Engineer: A histidine on a helix lies amid the site where this nanobody meets its target, a DUF86 domain-containing protein from Hyphomicrobiales.

The target is: MVNRYDQKALYEACMHVCTVAVRDGFPHLSAADILDPPHEWFDAALARQVVMHLMIRECGWPKRRVVEMEERSREAINRALRTIDARLQYPRFANHYQTIKEHARSLLALIASQEEAA

The starting nanobody is: EVQLVESGGGLVQPGGSLRLSCAASGFFFSIAAMSWVRQAPGKGLEWVATISYIRGSTDYVDSVKGRFTISRDNAKKSLYLQMNSLRAEDTAVYYCAKINWKTNEIDYRGQGTLVTVSS

Folding the sequences together gives this model.
């Protein structure tokens, strides 16, 4: 298969669609708030953790690549995964997360179909 | 490398029609919000229309509503602007633009295609 996009471009496309899907579930936040949460904005920080969780669990990016691209420690990424996994035990959060995940999957399909058509 | 190549401009009489095309490459077109912007001689850049990839929503500057239609074909990685009922004030270089999803500002545009509306 001829790769028309490099891995950095694919990562950024995944980050784009995951951030958009999460923002729709936190409609008071901007993309910028989720990408770089202001101090003490706990819902923005949570939204960013959901983005990181989707990038790893749904998109399949290795933690090492997310550490590199997002310039965050491995410990911070591990904490994000653990926090979201723990919150998924609660039905209200799990339902909200599921809605966001389904939106992200639909947008990821747009990337996958373009990648295959190349 | 992001490339946007506009075509379809030309000279038309007032009341005429033109269809502009933009060929896109080097990015995931199907998840990009895309715009047409224009620059009249001696004037600044004016936003004309935007089309989103989410539900295909469109928006237009008031001066072109009902006359212009923005559309996209994701399979062909192409953006279009159907311009009807053209007026002299529509004379401009028209640019295809990719919108940065983080900032909602233009991050790339093509070299443009000239539309001249003149008697």
């Amino acid at each position: 298969m001829v790769n028309r996009y490099d891995q950095k471009a694919l990562y950024e496309a995944c980050m784009h669609v995951c951030t958009v899907a999460v923002r729709d579930g936190f409609p008071h936040l901007s993309a910028a708030d989720i990408l770089d949460p202001p101090h003490e904005w706990f819902d923005a920080a949570l939204a960013r953790q959901v983005v990181m969780h989707l990038m790893i669990r749904e998109c399949g990016w290795p933690k090492r690549r997310v550490v590199e691209m997002e310039e965050r420690s491995r410990e911070a990424i591990n904490r994000a995964l653990r926090t979201i996994d723990a919150r998924l035990q609660y039905p209200r959060f799990a339902n909200h997360y599921q809605t966001i995940k389904e939106h992200a999957r639909s947008l990821l399909a747009l990337i996958a179909s373009q990648e295959e058509a190349a | 490398e992001v490339q946007l190549v506009e075509s379809g401009g030309g000279l038309v009489q007032p009341g005429g029609s033109l269809r502009l095309s933009c060929a896109a490459s080097g990015f995931f077109f199907s998840i990009a919000a895309m715009s047409w912007v224009r620059q009249a001689p001696g004037k600044g850049l004016e936003w004309v229309a935007t089309i989103s990839y989410i539900r295909g929503s469109t928006d237009y500057v008031d001066s072109v509503k009902g006359r212009f239609t923005i559309s996209r074909d994701n399979a062909k990685k192409s953006l279009y602007l159907q311009m009807n009922s053209l007026r002299a004030e529509d004379t401009a270089v028209y640019y295809c633009a990719k919108i940065n999803w983080k900032t909602n500002e233009i991050d790339y545009r093509g070299q443009g295609t000239l539309v001249t509306v003149s008697s």

Analyst: Every structure and binding effect here is computed rather than measured. Numbering runs sequentially along each chain, not by an antibody scheme, making that histidine the target's His16.

Engineer: In the binder, take phenylalanine 28 to valine, serine 30 to phenylalanine and tryptophan 101 to arginine. Phe28 rests on the target's Ala9, Leu10, Ala13 and Ile111, Ser30 hydrogen-bonds to its Leu110 and Gln114, and Trp101 covers its Met15, His16 and Thr19. Does the binder become less sticky?

Analyst: Yes, far less, by prediction. No reliable pose emerges, possibly because two large rings leave their contact patches together.

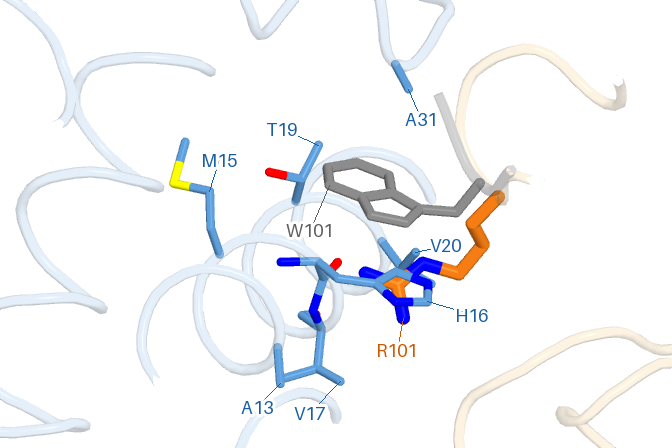
Tryptophan 101 to arginine is overlaid on the earlier pose near target Met15, His16 and Thr19, with the old side chain gray, the new orange and target residues blue. These views use one predicted model apiece and draw its polar contacts as dashes; a bond that most other predictions lack is treated as absent in the text.

Engineer: Does changing tryptophan 101 to leucine and lysine 102 to tryptophan weaken or strengthen the grip? Both CDR3 residues touch the target's Leu35.

Analyst: It weakens the predicted grip greatly, leaving the binder's placement uncertain. A tryptophan next door apparently cannot replace the one removed.

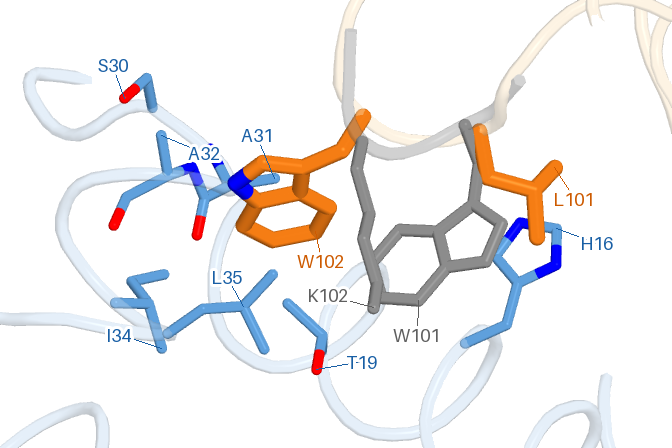
Tryptophan 101 to leucine and lysine 102 to tryptophan are overlaid on the earlier pose near target His16, Thr19 and Leu35.

Engineer: Would isoleucine 31 to glycine with tyrosine 53 to phenylalanine compromise the hold? Ile31 nestles against the target's Ala13, Val17 and Ile111, while Tyr53 hydrogen-bonds to its His16.

Analyst: Yes, a severe loss is expected, with no dependable pose. Removing both a nonpolar side chain and a bonding hydroxyl probably strips support from the site's middle.

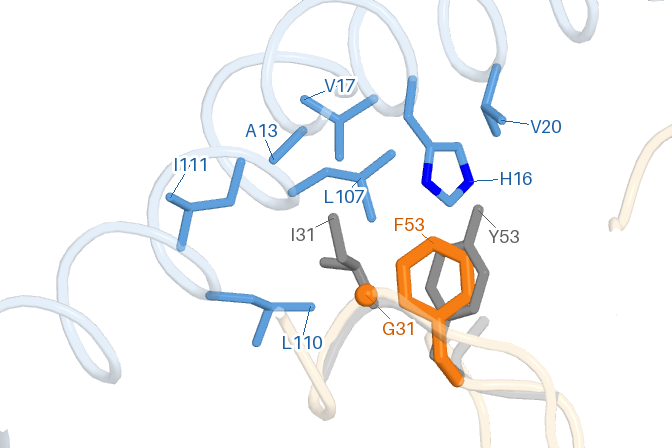
Isoleucine 31 to glycine and tyrosine 53 to phenylalanine are overlaid on the earlier pose near target Ala13, His16 and Val17.

Engineer: Consider phenylalanine 28 to leucine, tryptophan 101 to phenylalanine and lysine 102 to serine, which touch the target's Leu10, Met15 and Leu35 respectively. Is this design less sticky?

Analyst: Yes, it is predicted to be much less sticky, and its contacts are unresolved. Staying hydrophobic at 28 and 101 may not suffice when the side chains shrink.

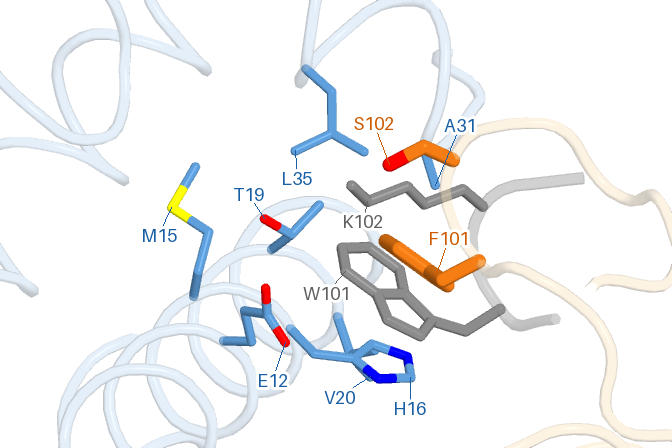
Tryptophan 101 to phenylalanine and lysine 102 to serine appear near target Met15, His16 and Leu35.

Engineer: Does phenylalanine 28 to tyrosine with lysine 102 to arginine weaken or strengthen the grip? The ring lies against the target's Ala9 and Ile111, the lysine against its Leu35.

Analyst: It strengthens the modelled grip, and this design becomes the incumbent, the base for further substitutions. Tyr28 keeps most of the packing and hydrogen-bonds to the target's Glu115, while Arg102 forms salt bridges with its Glu12 and Glu70. Together, these acidic partners plausibly outweigh the hydrogen bonds lost from the binder's Tyr53 and from its Ser30 backbone.

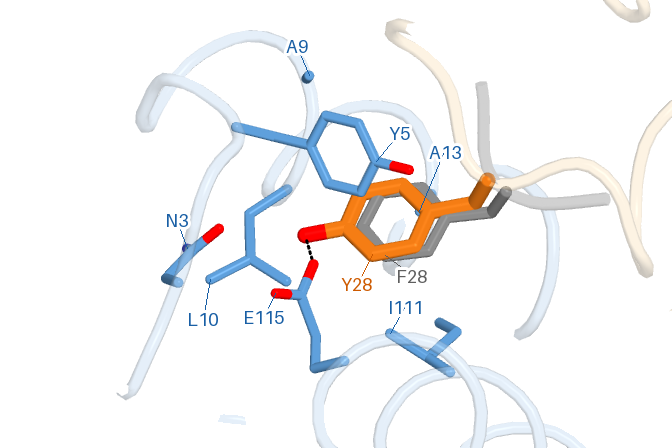
Phenylalanine 28 to tyrosine appears among target Ala9, Leu10, Ile111 and Glu115.

Engineer: Would glycine 26 to serine with arginine 102 to glycine compromise the hold? Gly26 has no lasting contact, and Arg102 makes those salt bridges.

Analyst: Yes, the computed hold drops sharply, without a trustworthy pose. Losing the charge pairs is the likelier cause, although the serine could contribute.

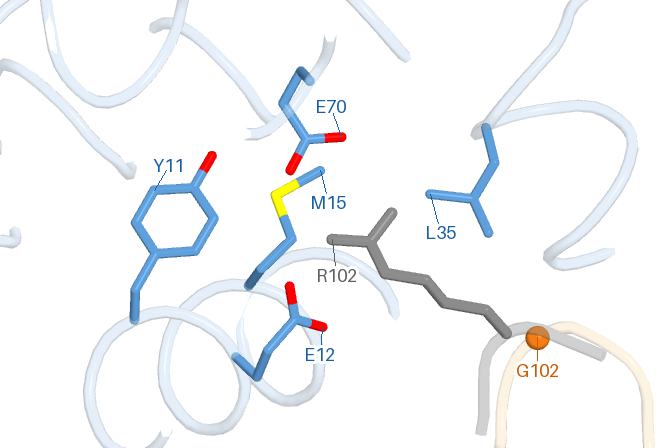
Arginine 102 to glycine is overlaid on the earlier pose near target Glu12, Leu35 and Glu70.

Engineer: With tyrosine 28 to leucine and tryptophan 101 to tyrosine, is the binder less sticky? Besides packing, the incumbent's rings hydrogen-bond to the target's Glu115 and Glu12 respectively.

Analyst: Yes, far less in the prediction, which finds no settled arrangement. The smaller replacements probably cannot reproduce that combination of surface and polar bonds.

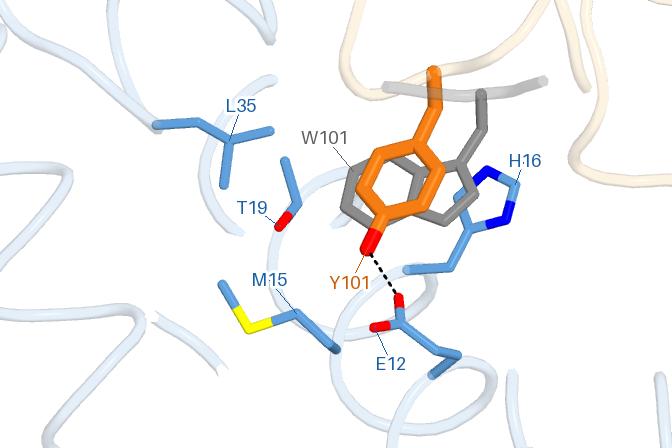
Tryptophan 101 to tyrosine appears beside target Glu12, Met15 and His16.

Engineer: Take serine 30 to glycine, isoleucine 31 to valine and arginine 55 to lysine. Ser30 now only grazes the target's Leu110 and Gln114, Ile31 meets its Ala13, Val17 and Ile111, and Arg55 has no regular partner. Weaker grip or stronger?

Analyst: Neither; the predicted grip is essentially unchanged, so the incumbent stays. Gly30 makes no stable contact and Val31 loses the target's Val17, while Lys55 pairs with its Asp24. These changes may cancel.

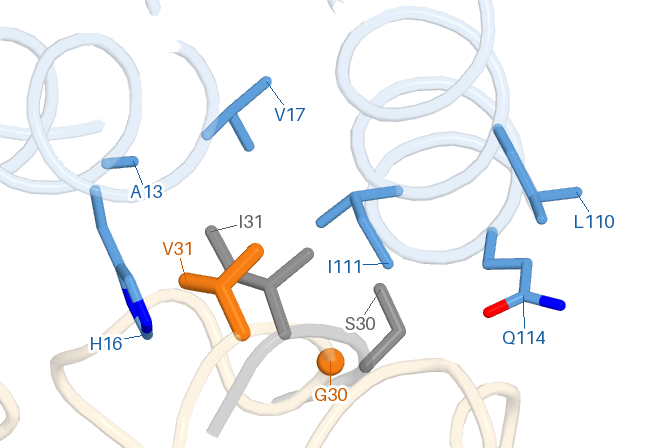
Isoleucine 31 to valine and serine 30 to glycine appear near target Ala13, Val17 and Gln114.

Engineer: Would isoleucine 31 to valine and arginine 55 to lysine compromise the hold alongside tyrosine 53 to aspartate? Tyr53, in CDR2, leans on the target's His16 and Val20.

Analyst: Unlikely; the hold is expected to tighten, and all three carry forward. Asp53 hydrogen-bonds to the target's His16, Val31 touches its Ala13 and Val17, and Lys55 has no consistent partner. The binder's Ile54 now reaches target Val20, and its Ser30 regains a backbone bond to target Gln114. A carboxylate suits a histidine donor, which may explain the gain, though aspartate is not tested alone.

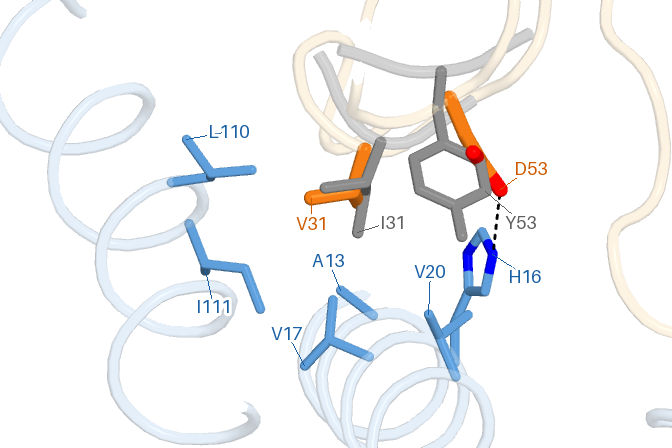
Isoleucine 31 to valine and tyrosine 53 to aspartate appear near target His16, Val17 and Val20.

Engineer: What about valine 31 to tyrosine, aspartate 53 to serine and isoleucine 54 to phenylalanine? The first two bond to the target's His16, and Ile54 contacts its Val20 and Leu107. Less sticky?

Analyst: Yes, much less as modelled, with no clear docking position. The added rings may crowd the helices, while serine may miss the histidine.

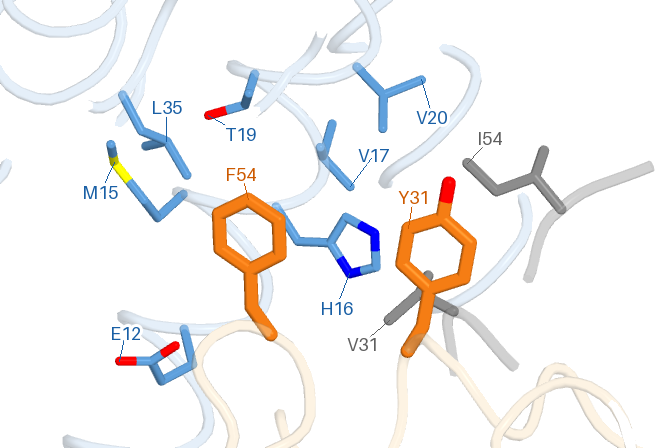
Valine 31 to tyrosine and isoleucine 54 to phenylalanine appear with target His16, Val17 and Val20.

Engineer: Do glycine 26 to isoleucine, tyrosine 28 to lysine and aspartate 53 to asparagine weaken or strengthen the grip? Gly26 lacks a partner, Tyr28 covers the target's Leu10 and Ile111, and Asp53 engages its His16.

Analyst: They weaken the predicted grip greatly, and no pose is convincing. One possible cause is a flexible, charged lysine replacing a ring on a largely nonpolar patch.

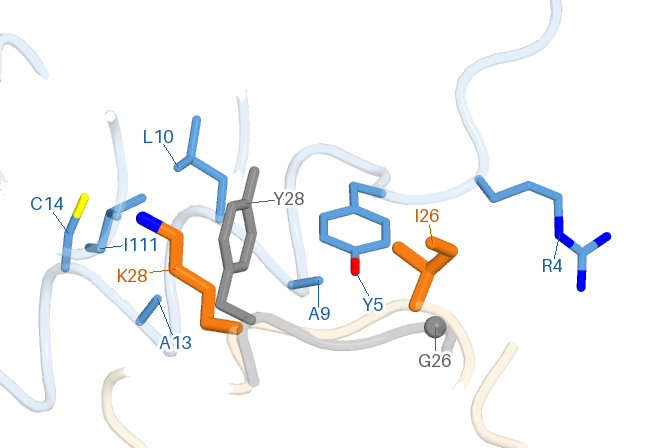
Tyrosine 28 to lysine and glycine 26 to isoleucine are overlaid on the earlier pose near target Tyr5, Leu10 and Ile111.

Engineer: Would tyrosine 28 to aspartate, serine 30 to tyrosine and arginine 102 to glutamine compromise the hold? Tyr28 fills that patch, Ser30 bonds to the target's Leu110 and Gln114, and Arg102 pairs with its Glu12 and Glu70.

Analyst: Yes, badly, in a prediction too uncertain to assign contacts. Adding negative charge and removing positive charge probably suits these glutamate-lined surroundings poorly.

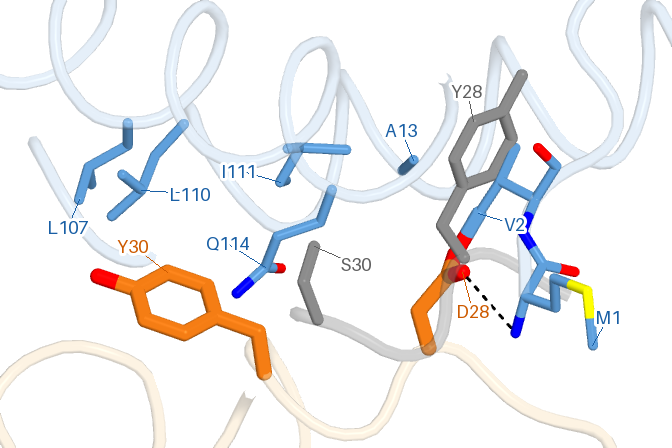
Tyrosine 28 to aspartate and serine 30 to tyrosine appear near target Leu110, Ile111 and Gln114.

Engineer: From those same contacts, take tyrosine 28 to serine and serine 30 to threonine. Does the binder become less sticky?

Analyst: Yes, far less, as computed. Ser28 merely brushes the target's Ala13 and Glu115, although Thr30 bonds to and rests against its Gln114. A hydroxyl at 28 seems insufficient without the ring.

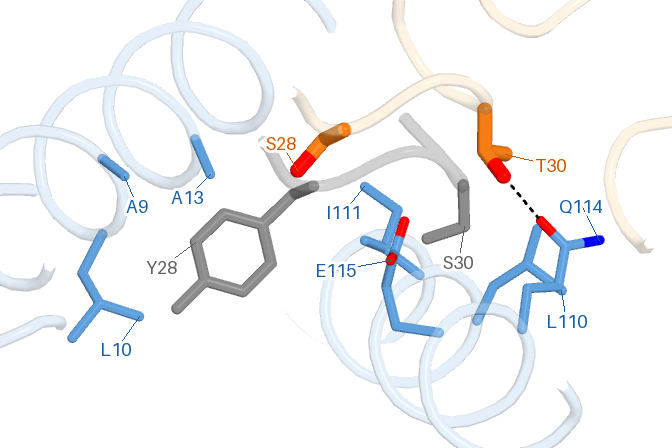
Tyrosine 28 to serine and serine 30 to threonine appear near target Ala13, Gln114 and Glu115.

Engineer: Does glycine 26 to tyrosine with serine 30 to glycine weaken or strengthen the grip? Gly26 still lacks a partner, while Ser30 bonds to the target's Leu110 and Gln114.

Analyst: It strengthens the predicted grip, giving a new incumbent. The new residues' own contacts explain little: Tyr26 skims the target's Tyr5, and Gly30 its Ile111 and Gln114. However, the binder's Tyr28 now touches target Met1 and hydrogen-bonds to the backbone of target Val2 and Arg4. Perhaps CDR1 settles differently against the target's N-terminal segment.

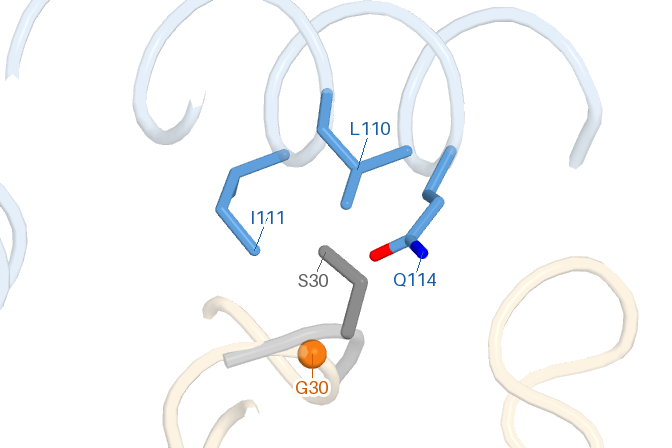
Serine 30 to glycine appears beside target Leu110, Ile111 and Gln114.

Engineer: Would phenylalanine 27 to histidine with tyrosine 28 to asparagine compromise the hold? Phe27's backbone bonds to the target's Tyr5, and Tyr28 spans its N-terminal segment and helices.

Analyst: Yes, a large loss is expected. His27 scarcely reaches the target's Glu115, and Asn28 hydrogen-bonds to its Ala9 and Glu115. Those bonds apparently cannot replace the ring's broad packing.

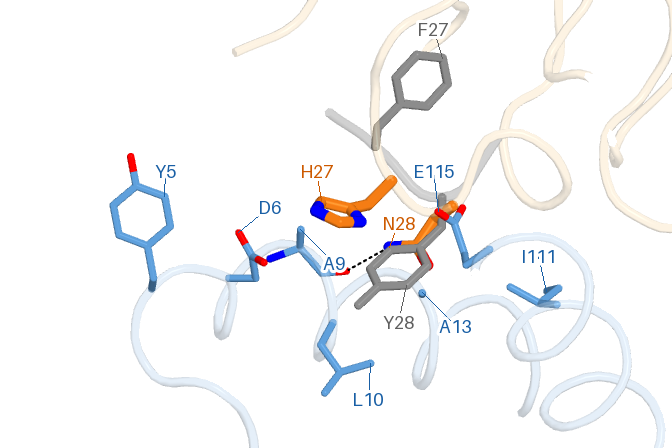
Tyrosine 28 to asparagine and phenylalanine 27 to histidine appear near target Tyr5, Ala9 and Glu115.

Engineer: With tyrosine 26 to glycine and tyrosine 28 to leucine, is the binder less sticky? Tyr26 lightly touches the target's Tyr5, and Tyr28 has that broad footprint.

Analyst: Yes, far less by prediction. Leu28 retains only the target's Ile111 and Glu115. The shrunken footprint probably matters most, and a salt bridge from binder Lys55 to target Asp24 does not make up the loss.

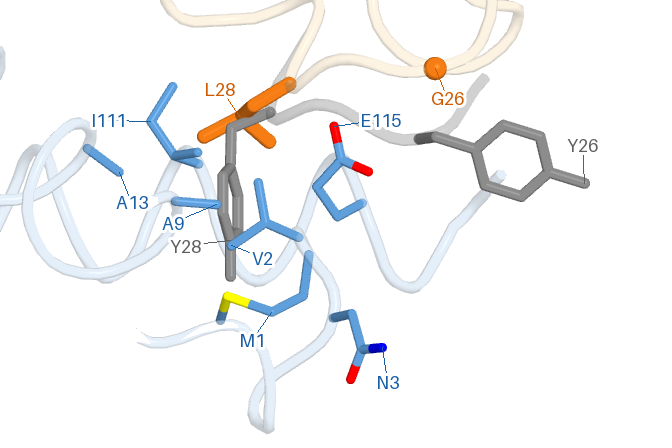
Tyrosine 28 to leucine and tyrosine 26 to glycine appear near target Met1, Ile111 and Glu115.

Engineer: Which design comes out best, and what does this target want?

Analyst: The incumbent carrying Tyr26, Tyr28, Gly30, Val31, Asp53, Lys55 and Arg102 is predicted to bind far better than the start, with a confidently modelled interface.

Its sequence is: EVQLVESGGGLVQPGGSLRLSCAASYFYFGVAAMSWVRQAPGKGLEWVATISDIKGSTDYVDSVKGRFTISRDNAKKSLYLQMNSLRAEDTAVYYCAKINWRTNEIDYRGQGTLVTVSS

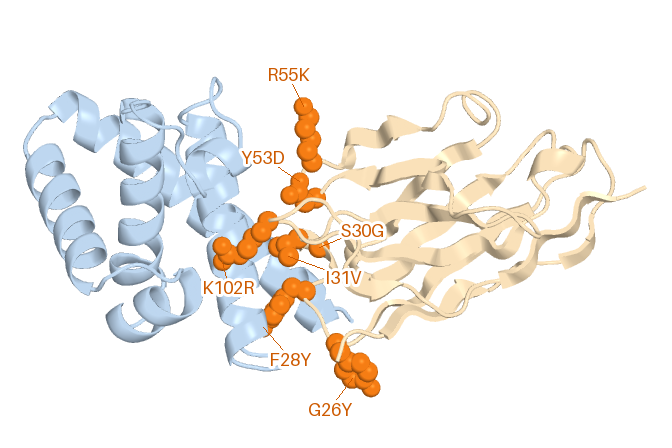
The whole final complex shows the target in pale blue and the binder in pale orange, with side chains that differ from the start as orange spheres.

Analyst: The predictions favor two aromatic anchors on the binder. Tyrosine at 28 covers the target's Ala9, Leu10, Ala13 and Ile111 and bonds to its N-terminal backbone. Tryptophan at 101 covers its Met15, His16, Thr19 and Leu35. They also favor arginine at 102 for the target's Glu12 and Glu70, aspartate at 53 for its His16, and branched nonpolar side chains at 31 and 54 against its helices. Binder positions 26, 30 and 55 contribute little direct contact, while framework Lys77 pairs with target Glu115.

They argue against nonaromatic residues at 28, replacing Trp101, losing the positive charge at 102, and large rings at 30 or 31. Because every design combines substitutions, each preference remains an inference.